Engineer: The target is a DUF2835 family protein, or possibly one domain of it: MRDEESICRIIFQINLERQDMENYYAGRLTRFAGLSEDGRRVVLPASAFRPFVTESGVHGRFELVYQLTEKRIVSLRRLAPNSD

The starting nanobody, numbered sequentially along its chain, is: QVQLVESGGGLVQAGGSLRLSCAASGRTSSLSLMGWFRQAPGKEREIVGAIDLLGGSTYYADSVRGRVTISRDYAQNTVYLQMNSLKPEDTAVYYCAARDFFVGTLAEALRNADYWGQGTQVTVSS

Predicted complex (target, then binder):
């Protein structure tokens, strides 16, 4: 068992428009998918992004800390815009 | 709550081809990743390949790269493993595996799959 490698930190981009959020609210969209700069996939329950929902959807760069073995989100936070 | 059933295993000559099928049933709407493992006698189970059910991208282990192809049925409930140019060292029990949500590369995520099939034997004679 490689416990010290059970946690990963991934930075990824999400752009979910108002229409996607309507599908989420209606129960038709159950997961949100993103891709990190290093090519790793992030497929999480849509409910994990609820704190970040606005009238225009969910947008931005996010940092995920995830326990691989436990399949558990440790933290999910929005990062400052990547303007430079 | 997801059941995986493998089929298509059997005995095949070295240099031959074989296609394995994995049918998924139950609550399959959350499945995001499927793929194949194999385990030879006395060896650890190893990944053969994986497919991202959302985007269609694939991963193949170096030991089989260029000789296998993972594809899926249009209906999204069946995944196939096409194996060509088979070698005696490909002899193993092949397991289908699947996962709902995931983070990481396809290989990393599939190693901790949520659902596993019972396996199908592939024997490659020399």
């Amino acid at each position: 068992m490689r416990d010290e490698e059970s946690i990963c930190r991934i930075i990824f981009q999400i752009n979910l428009e108002r229409q996607d959020m309507e599908n989420y609210y209606a129960g038709r969209l159950t997961r949100f998918a993103g891709l990190s700069e290093d090519g790793r996939r992030v497929v999480l329950p849509a409910s994990a992004f609820r704190p970040f929902v606005t009238e225009s959807g969910v947008h931005g760069r996010f940092e995920l800390v995830y326990q691989l073995t436990e399949k558990r989100i440790v933290s999910l936070r929005r990062l400052a815009p990547n303007s430079d | 709550q997801v059941q995986l059933v493998e089929s298509g295993g059997g005995l095949v000559q070295a240099g031959g081809s074989l296609r394995l099928s994995c049918a998924a049933s139950g609550r399959t709407s959350s499945l995001s990743l499927m793929g194949w493992f194999r385990q030879a006698p006395g060896k650890e189970r190893e990944i053969v390949g994986a497919i991202d059910l959302l985007g269609g991208s694939t991963y193949y282990a170096d030991s089989v790269r260029g000789r296998v192809t993972i594809s899926r049925d249009y209906a999204q409930n069946t995944v196939y493993l096409q194996m060509n140019s088979l070698k005696p060292e490909d002899t193993a029990v092949y397991y289908c595996a699947a996962r709902d949500f995931f983070v990481g590369t396809l290989a990393e995520a599939l190693r901790n799959a949520d659902y596993w099939g019972q396996g199908t034997q592939v024997t490659v004679s020399s």

Analyst: All structures and binding effects discussed here are computed, not measured in a laboratory.

Engineer: What does glutamate in place of the binder's Asp114, in CDR3, do?

Analyst: Predicted affinity falls sharply. Asp114 forms a salt bridge with target Lys71, whereas the variant has no reliable pose. Glutamate keeps the charge but is one carbon longer, so reach may matter. The starting design remains the template.

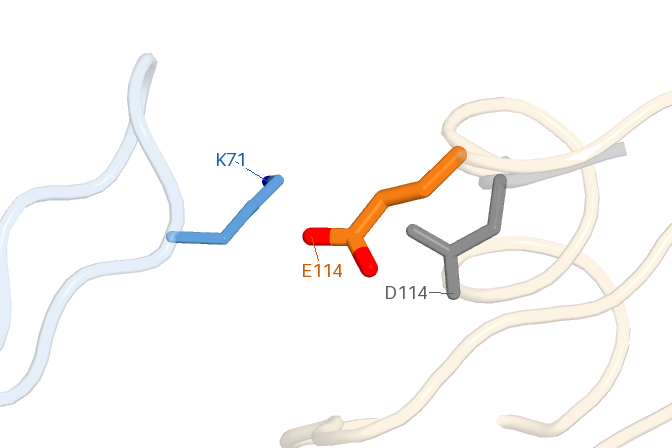
Glutamate in place of Asp114 near target Lys71, with the old side chain gray, the new one orange and target residues blue. Dashes in these pictures mark polar contacts in a single prediction; a bond that most other predictions lack is treated as absent in the text.

Engineer: And tryptophan in place of Ser30 with tyrosine in place of both Leu31 and Gly104?

Analyst: That underperforms in silico. In the template, the backbones of Ser30 and Gly104 hydrogen-bond to target Arg31 and Arg41 respectively, while Leu31 only grazes target Arg31. Three new rings may crowd those close approaches, but the variant's placement is uncertain.

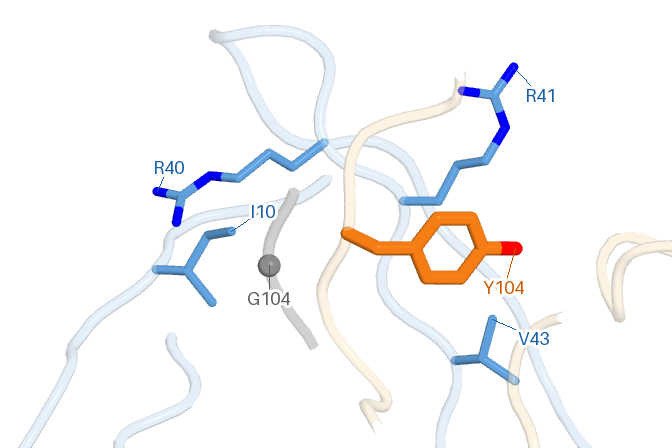
Tyrosine in place of Gly104, with target Ile10, Arg40, Arg41 and Val43.

Engineer: How about serine in place of Asp52, leucine in place of Phe101 and tryptophan in place of Phe102?

Analyst: Predicted affinity is much lower, and no dependable pose emerges. Serine cannot reproduce the salt bridge from CDR2's Asp52 to target Arg41. Both CDR3 rings also change: Phe101 lies against target Arg31, Val43, Leu44 and Pro45, and Phe102 against target Arg41 and Val43. Any of the three could be responsible.

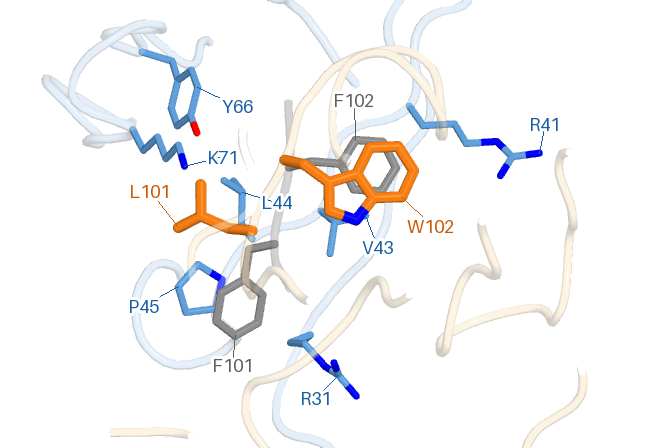
Leucine in place of Phe101 and tryptophan in place of Phe102, with target Arg31, Arg41, Val43, Leu44 and Pro45.

Engineer: What about isoleucine in place of Ser29, arginine in place of Leu54 and lysine in place of Arg99?

Analyst: The set is predicted to impair binding severely, leaving the pose unresolved. Ser29 has no lasting contact, but Leu54 rests on target Arg31 and Val43, where an added positive charge might be repelled. Lysine preserves the like-charge pairing of Arg99 with target Lys71.

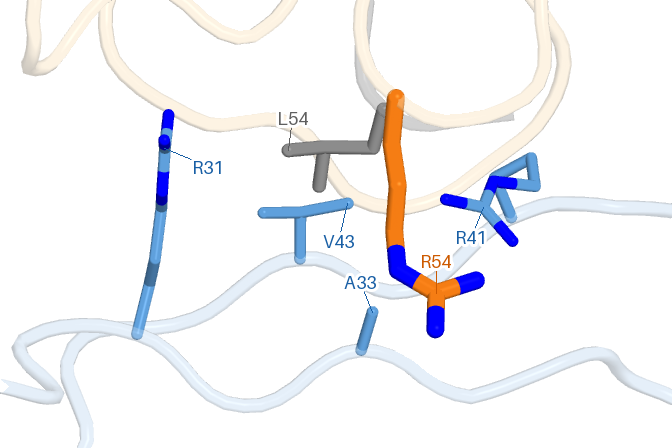
Arginine in place of Leu54, overlaid on the earlier pose, with target Arg31, Ala33, Arg41 and Val43.

Engineer: Suppose we put leucine in place of Ser32, Phe101 and Asn112, and proline in place of Leu54?

Analyst: Predicted affinity decreases steeply, with no trustworthy pose. Leucine lacks both the hydroxyl of Ser32, which hydrogen-bonds to target Arg31, and the flat ring of Phe101. Proline may distort CDR2. Asn112 bonds to target Lys71 through its backbone, which leucine could in principle still do.

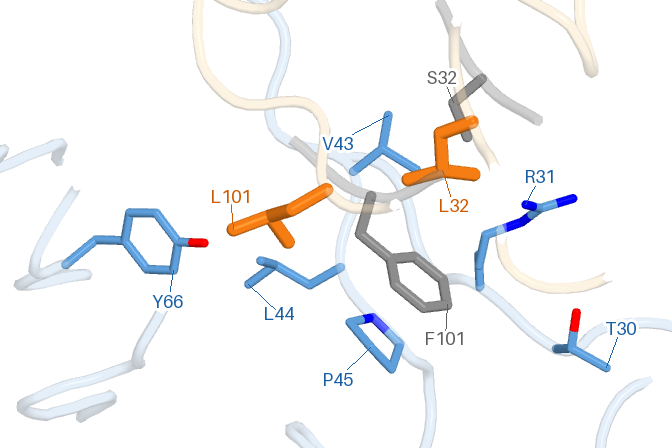
Leucine in place of Phe101 and Ser32, with target Arg31, Val43, Leu44 and Pro45.

Engineer: Within CDR3, what about leucine in place of Phe101, tryptophan in place of Phe102, methionine in place of Val103 and tyrosine in place of Asp114?

Analyst: This design underperforms badly in silico and cannot be placed with confidence. It reshapes three consecutive hydrophobic contacts, including that of Val103 with target Ile10, Val42 and Tyr66, and removes the charge pairing Asp114 with target Lys71. Their separate costs are unknown.

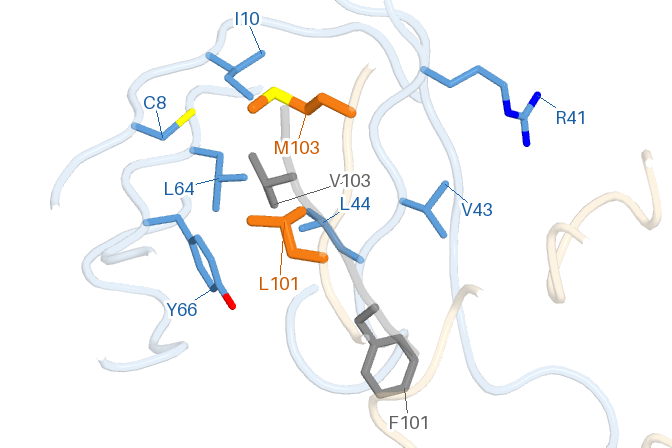
Leucine in place of Phe101 and methionine in place of Val103, with target Ile10, Val43, Leu44 and Tyr66.

Engineer: And just glycine in place of Ser32, in CDR1?

Analyst: Predicted affinity drops a long way, and the pose becomes uncertain. Glycine removes the hydroxyl available to target Arg31 and makes the backbone more flexible, so serine may help through both bonding and loop shape.

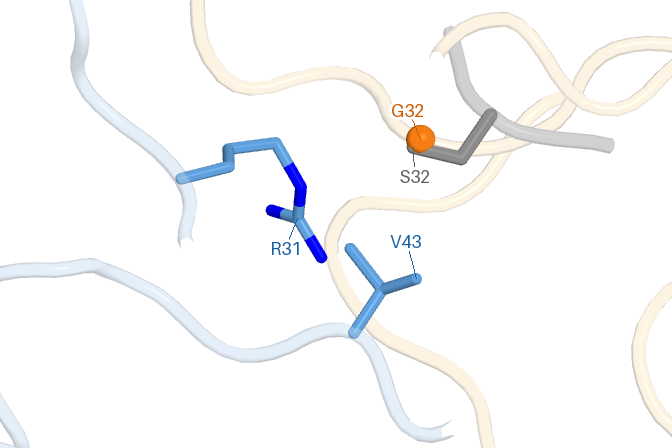
Glycine in place of Ser32, with target Arg31 and Val43.

Engineer: What happens with leucine in place of Ser30, phenylalanine in place of Asp52, threonine in place of Leu54 and histidine in place of Val103?

Analyst: Predicted affinity is far lower, without a convincing pose. The acid paired with target Arg41 disappears, and polar side chains replace two hydrophobic contacts. Histidine may fit poorly beside target Ile10 and Val42, though it is not tested alone. The template is still the starting design.

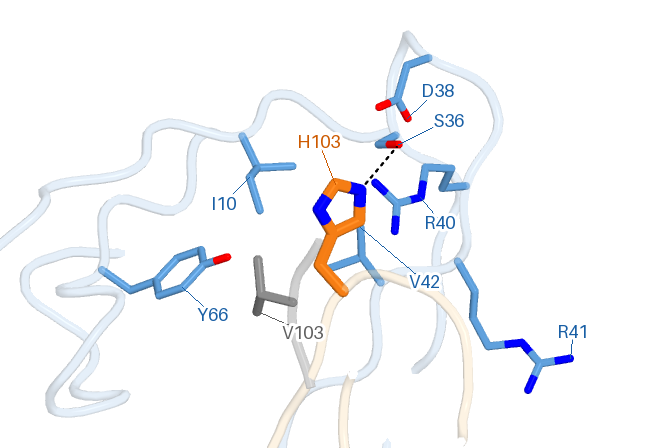
Histidine in place of Val103, with target Ile10, Arg41, Val42 and Tyr66.

Engineer: What about tyrosine in place of Phe101?

Analyst: Predicted affinity rises, and this becomes the template. Tyrosine covers the same target residues, Arg31, Val43, Leu44 and Pro45. An aromatic ring seems to suit that largely nonpolar surface, but the unchanged partners do not explain the gain.

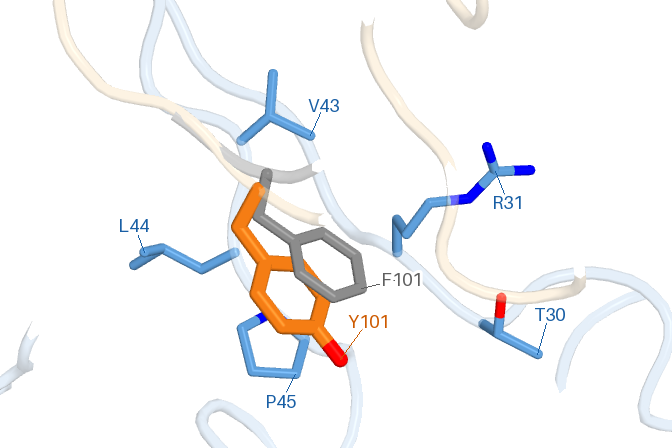
Tyrosine in place of Phe101, with target Arg31, Val43, Leu44 and Pro45.

Engineer: From there, what does glutamine in place of Ser32, Val103 and Gly104 do?

Analyst: It is predicted to impair binding. The nanobody adopts a different pose, with Gln32 lying against target Arg41 and hydrogen-bonding to it. However, position 103 leaves its hydrophobic partners, target Ile10, Leu64 and Tyr66 in this template, and position 104 loses its backbone bond to target Arg41. The new contact apparently cannot compensate.

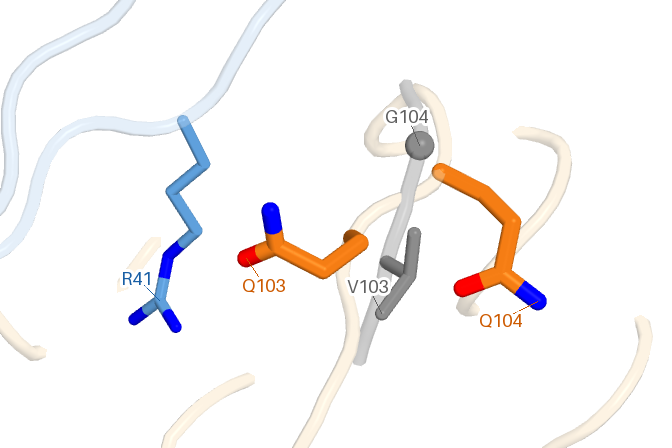
Glutamine in place of Val103 and Gly104 near target Arg41, with the old binder overlaid on the new pose.

Engineer: And glycine in place of Ser30, aspartate in place of Leu53 and tyrosine in place of Asn112?

Analyst: Predicted affinity decreases. Target Arg31 gains a backbone hydrogen bond from Gly30 and a salt bridge from Asp53. Tyr112 settles against target Leu68 and Thr69 and keeps the backbone bond to target Lys71, but loses asparagine's packing there and its bond to the target Thr69 backbone. New contacts evidently do not guarantee a gain.

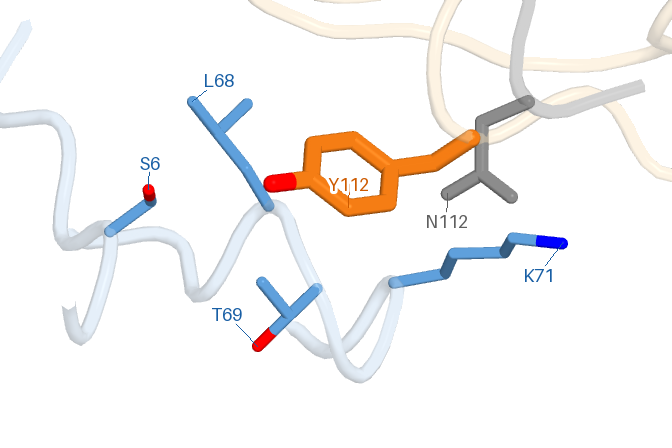
Tyrosine in place of Asn112, with target Leu68, Thr69 and Lys71.

Engineer: What about phenylalanine in place of Ser29, lysine in place of Arg99 and tyrosine in place of Asn112?

Analyst: The combination underperforms the template in silico. Position 29 loses a backbone bond to target Arg31. Lys99 gives up arginine's hydrogen bond to target Tyr66 while keeping a positive charge near target Lys71. Tyr112 reaches target Leu68 and Thr69, but both of asparagine's hydrogen bonds go. Together, these losses plausibly explain the result.

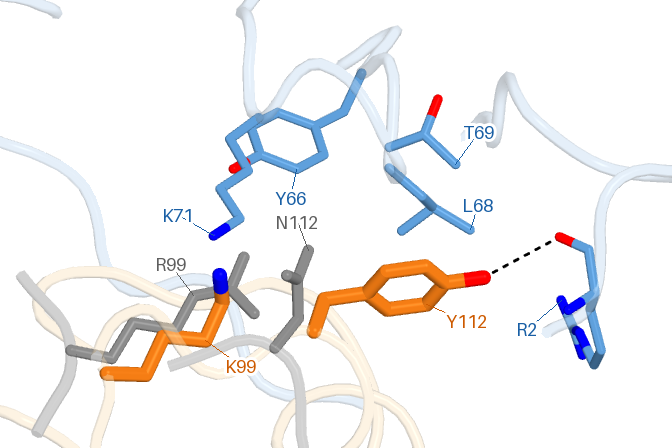
Tyrosine in place of Asn112 and lysine in place of Arg99, with target Tyr66, Leu68, Thr69 and Lys71.

Engineer: How does phenylalanine in place of Val103 fare by itself?

Analyst: Predicted affinity falls steeply, and no reliable pose remains. Valine nestles among target Ile10, Leu64 and Tyr66. Phenylalanine is also hydrophobic but much larger, which suggests that this site needs a compact shape.

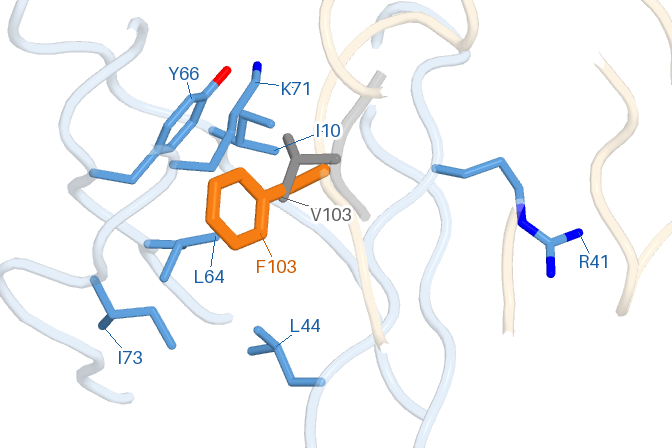
Phenylalanine in place of Val103, with target Ile10, Leu44, Leu64 and Tyr66.

Engineer: And phenylalanine in place of Ser29 and Tyr101, glutamine in place of Arg99 and tyrosine in place of Asn112?

Analyst: Predicted affinity is much lower, with the pose in doubt. Reversing the earlier gain at 101 may contribute. The other substitutions alter residues that hydrogen-bond to target Arg31, Tyr66, Thr69 and Lys71, so no single cause stands out.

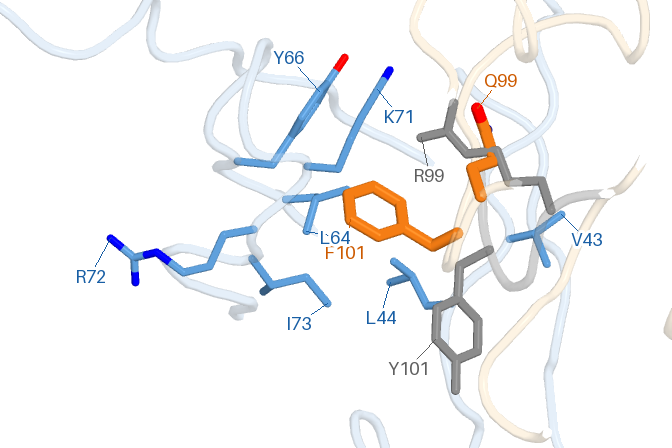
Phenylalanine in place of Tyr101 and glutamine in place of Arg99, with target Val43, Leu44, Tyr66 and Lys71.

Engineer: What about arginine in place of Leu31, tyrosine in place of Val103 and lysine in place of Asp114?

Analyst: These are predicted to impair binding greatly, and the complex is poorly defined. Leu31's backbone bonds to target Arg31 and Asp114 pairs with target Lys71, so both new positive charges could meet repulsion. Tyrosine also brings a large ring to valine's site.

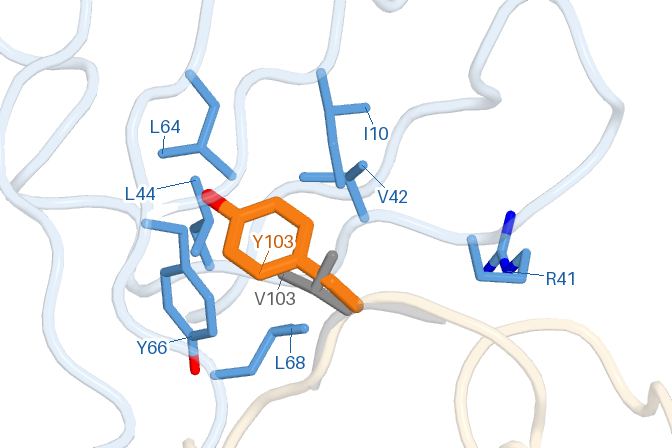
Tyrosine in place of Val103, overlaid on the earlier pose, with target Ile10, Leu64 and Tyr66.

Engineer: And serine in place of Gly104 alone?

Analyst: Predicted affinity decreases sharply. The backbone bond to target Arg41 survives, so the contacts do not account for it. Perhaps the loop needs a conformation that glycine adopts more easily.

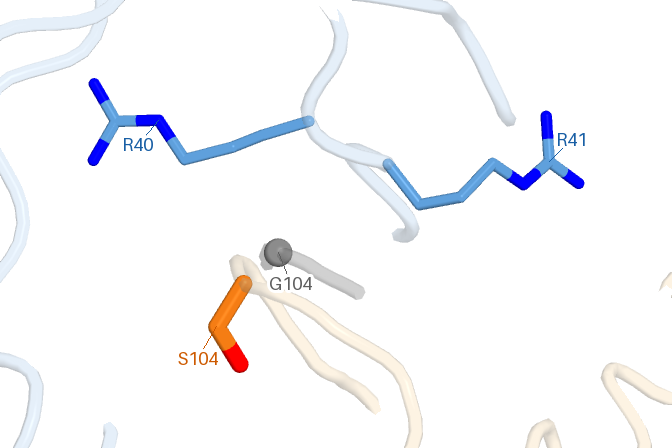
Serine in place of Gly104, with target Arg40 and Arg41.

Engineer: What about glycine in place of Leu54, aspartate in place of Arg99, proline in place of Tyr101 and tyrosine in place of Phe102?

Analyst: This outperforms the template in silico and replaces it. Asp99 forms a salt bridge with target Lys71, and the binder's Asp100 gains one with target Arg31. Tyr102 keeps phenylalanine's contacts, including the backbone bond to target Val43. Meanwhile, Gly54 loses steady contact, Pro101 covers only target Leu44 and Pro45, and Leu31's backbone bond disappears. Better charge matching may outweigh those losses, though no substitution is isolated.

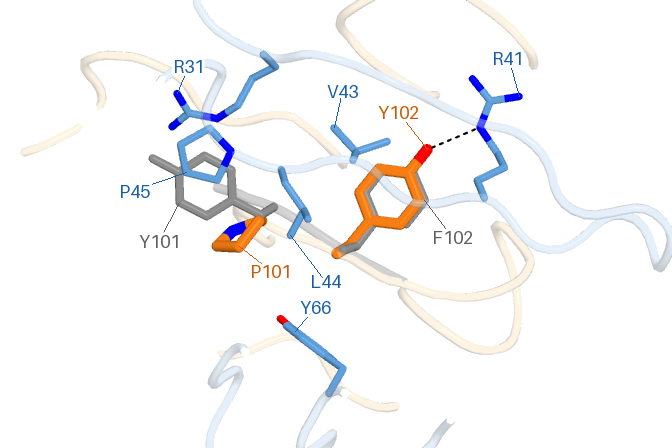
Proline in place of Tyr101 and tyrosine in place of Phe102, with target Arg41, Val43, Leu44 and Pro45.

Engineer: On this template, what does serine in place of Gly104 do?

Analyst: Predicted affinity is again far lower. The backbone bond to target Arg41 persists, but the pose shifts. Pro101 leaves target Leu44 and Pro45, while Tyr102 trades its packing on target Arg41 for contacts with target Leu44, Tyr66 and Lys71. Even a small side chain at 104 seems to disturb the loop's seating.

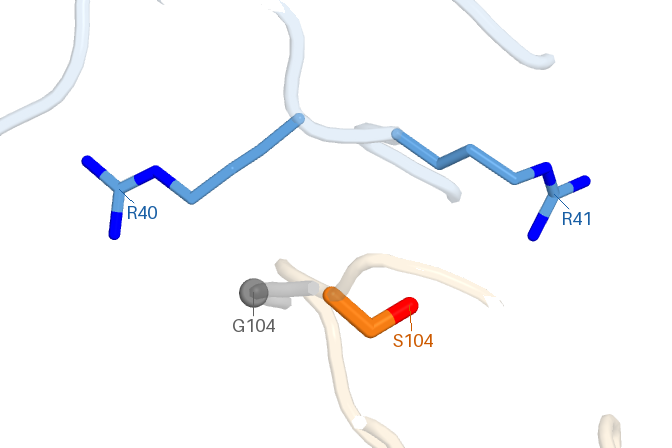
Serine in place of Gly104, with target Arg40 and Arg41.

Engineer: And histidine in place of Ser29 with phenylalanine in place of Pro101 and Asn112?

Analyst: Predicted affinity increases, so all three are kept. Phe101 restores coverage of target Arg31 and Val43. Phe112 lies against target Leu68 and Thr69 while retaining the backbone bond to target Lys71. His29 makes no lasting contact. Ser32 regains its bond to target Arg31, although the salt bridges from Asp100 to target Arg31 and Glu108 to target Arg40 are lost. Broader aromatic packing is a plausible reason, but credit cannot be divided.

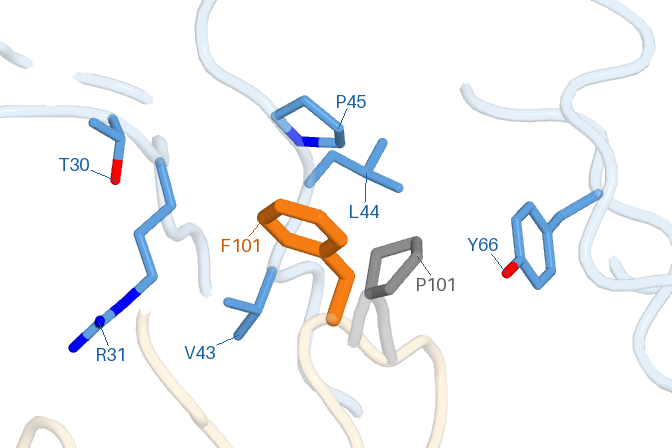
Phenylalanine in place of Pro101, with target Arg31, Val43, Leu44 and Pro45.

Engineer: Which design is best overall?

Analyst: That last one, which far outperforms the start in silico, with a moderately confident interface. It carries His29, Gly54, Asp99, Tyr102 and Phe112, with position 101 back to phenylalanine: QVQLVESGGGLVQAGGSLRLSCAASGRTHSLSLMGWFRQAPGKEREIVGAIDLGGGSTYYADSVRGRVTISRDYAQNTVYLQMNSLKPEDTAVYYCAADDFYVGTLAEALRFADYWGQGTQVTVSS

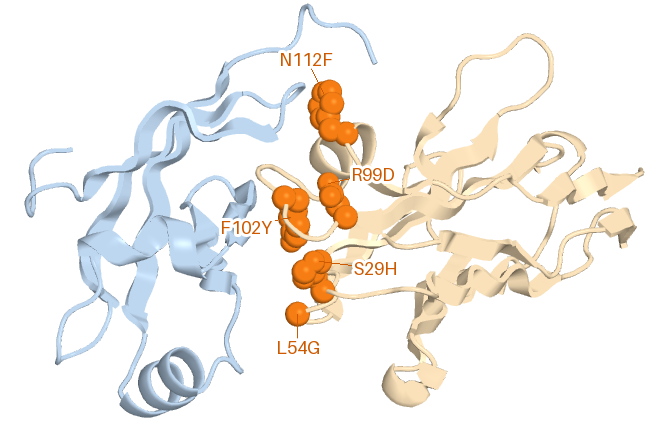
The final complex, target pale blue and binder pale orange, with side chains that differ from the start as orange spheres.

Engineer: What does this target want from a binder?

Analyst: The predictions favor a CDR3 that pairs with the target's strand through backbone bonds, from binder position 102 to target Val43 and from 104 to target Arg41. They favor aromatic rings at 101 and 102, compact valine at 103 and glycine at 104. Proline at 101 is tolerated in one combination.

Around that core, they favor Ser32 facing target Arg31 and Asp114 facing target Lys71. Aspartate at 99, also facing that lysine, and phenylalanine at 112, against target Leu68 and Thr69, have support only in combination.

The clearest things to avoid are a bulky ring at 103, even a small side chain at 104, glycine at 32 and a longer acid at 114. Added positive charge near the target's arginines and lysine also looks unfavorable, though that evidence comes from grouped substitutions.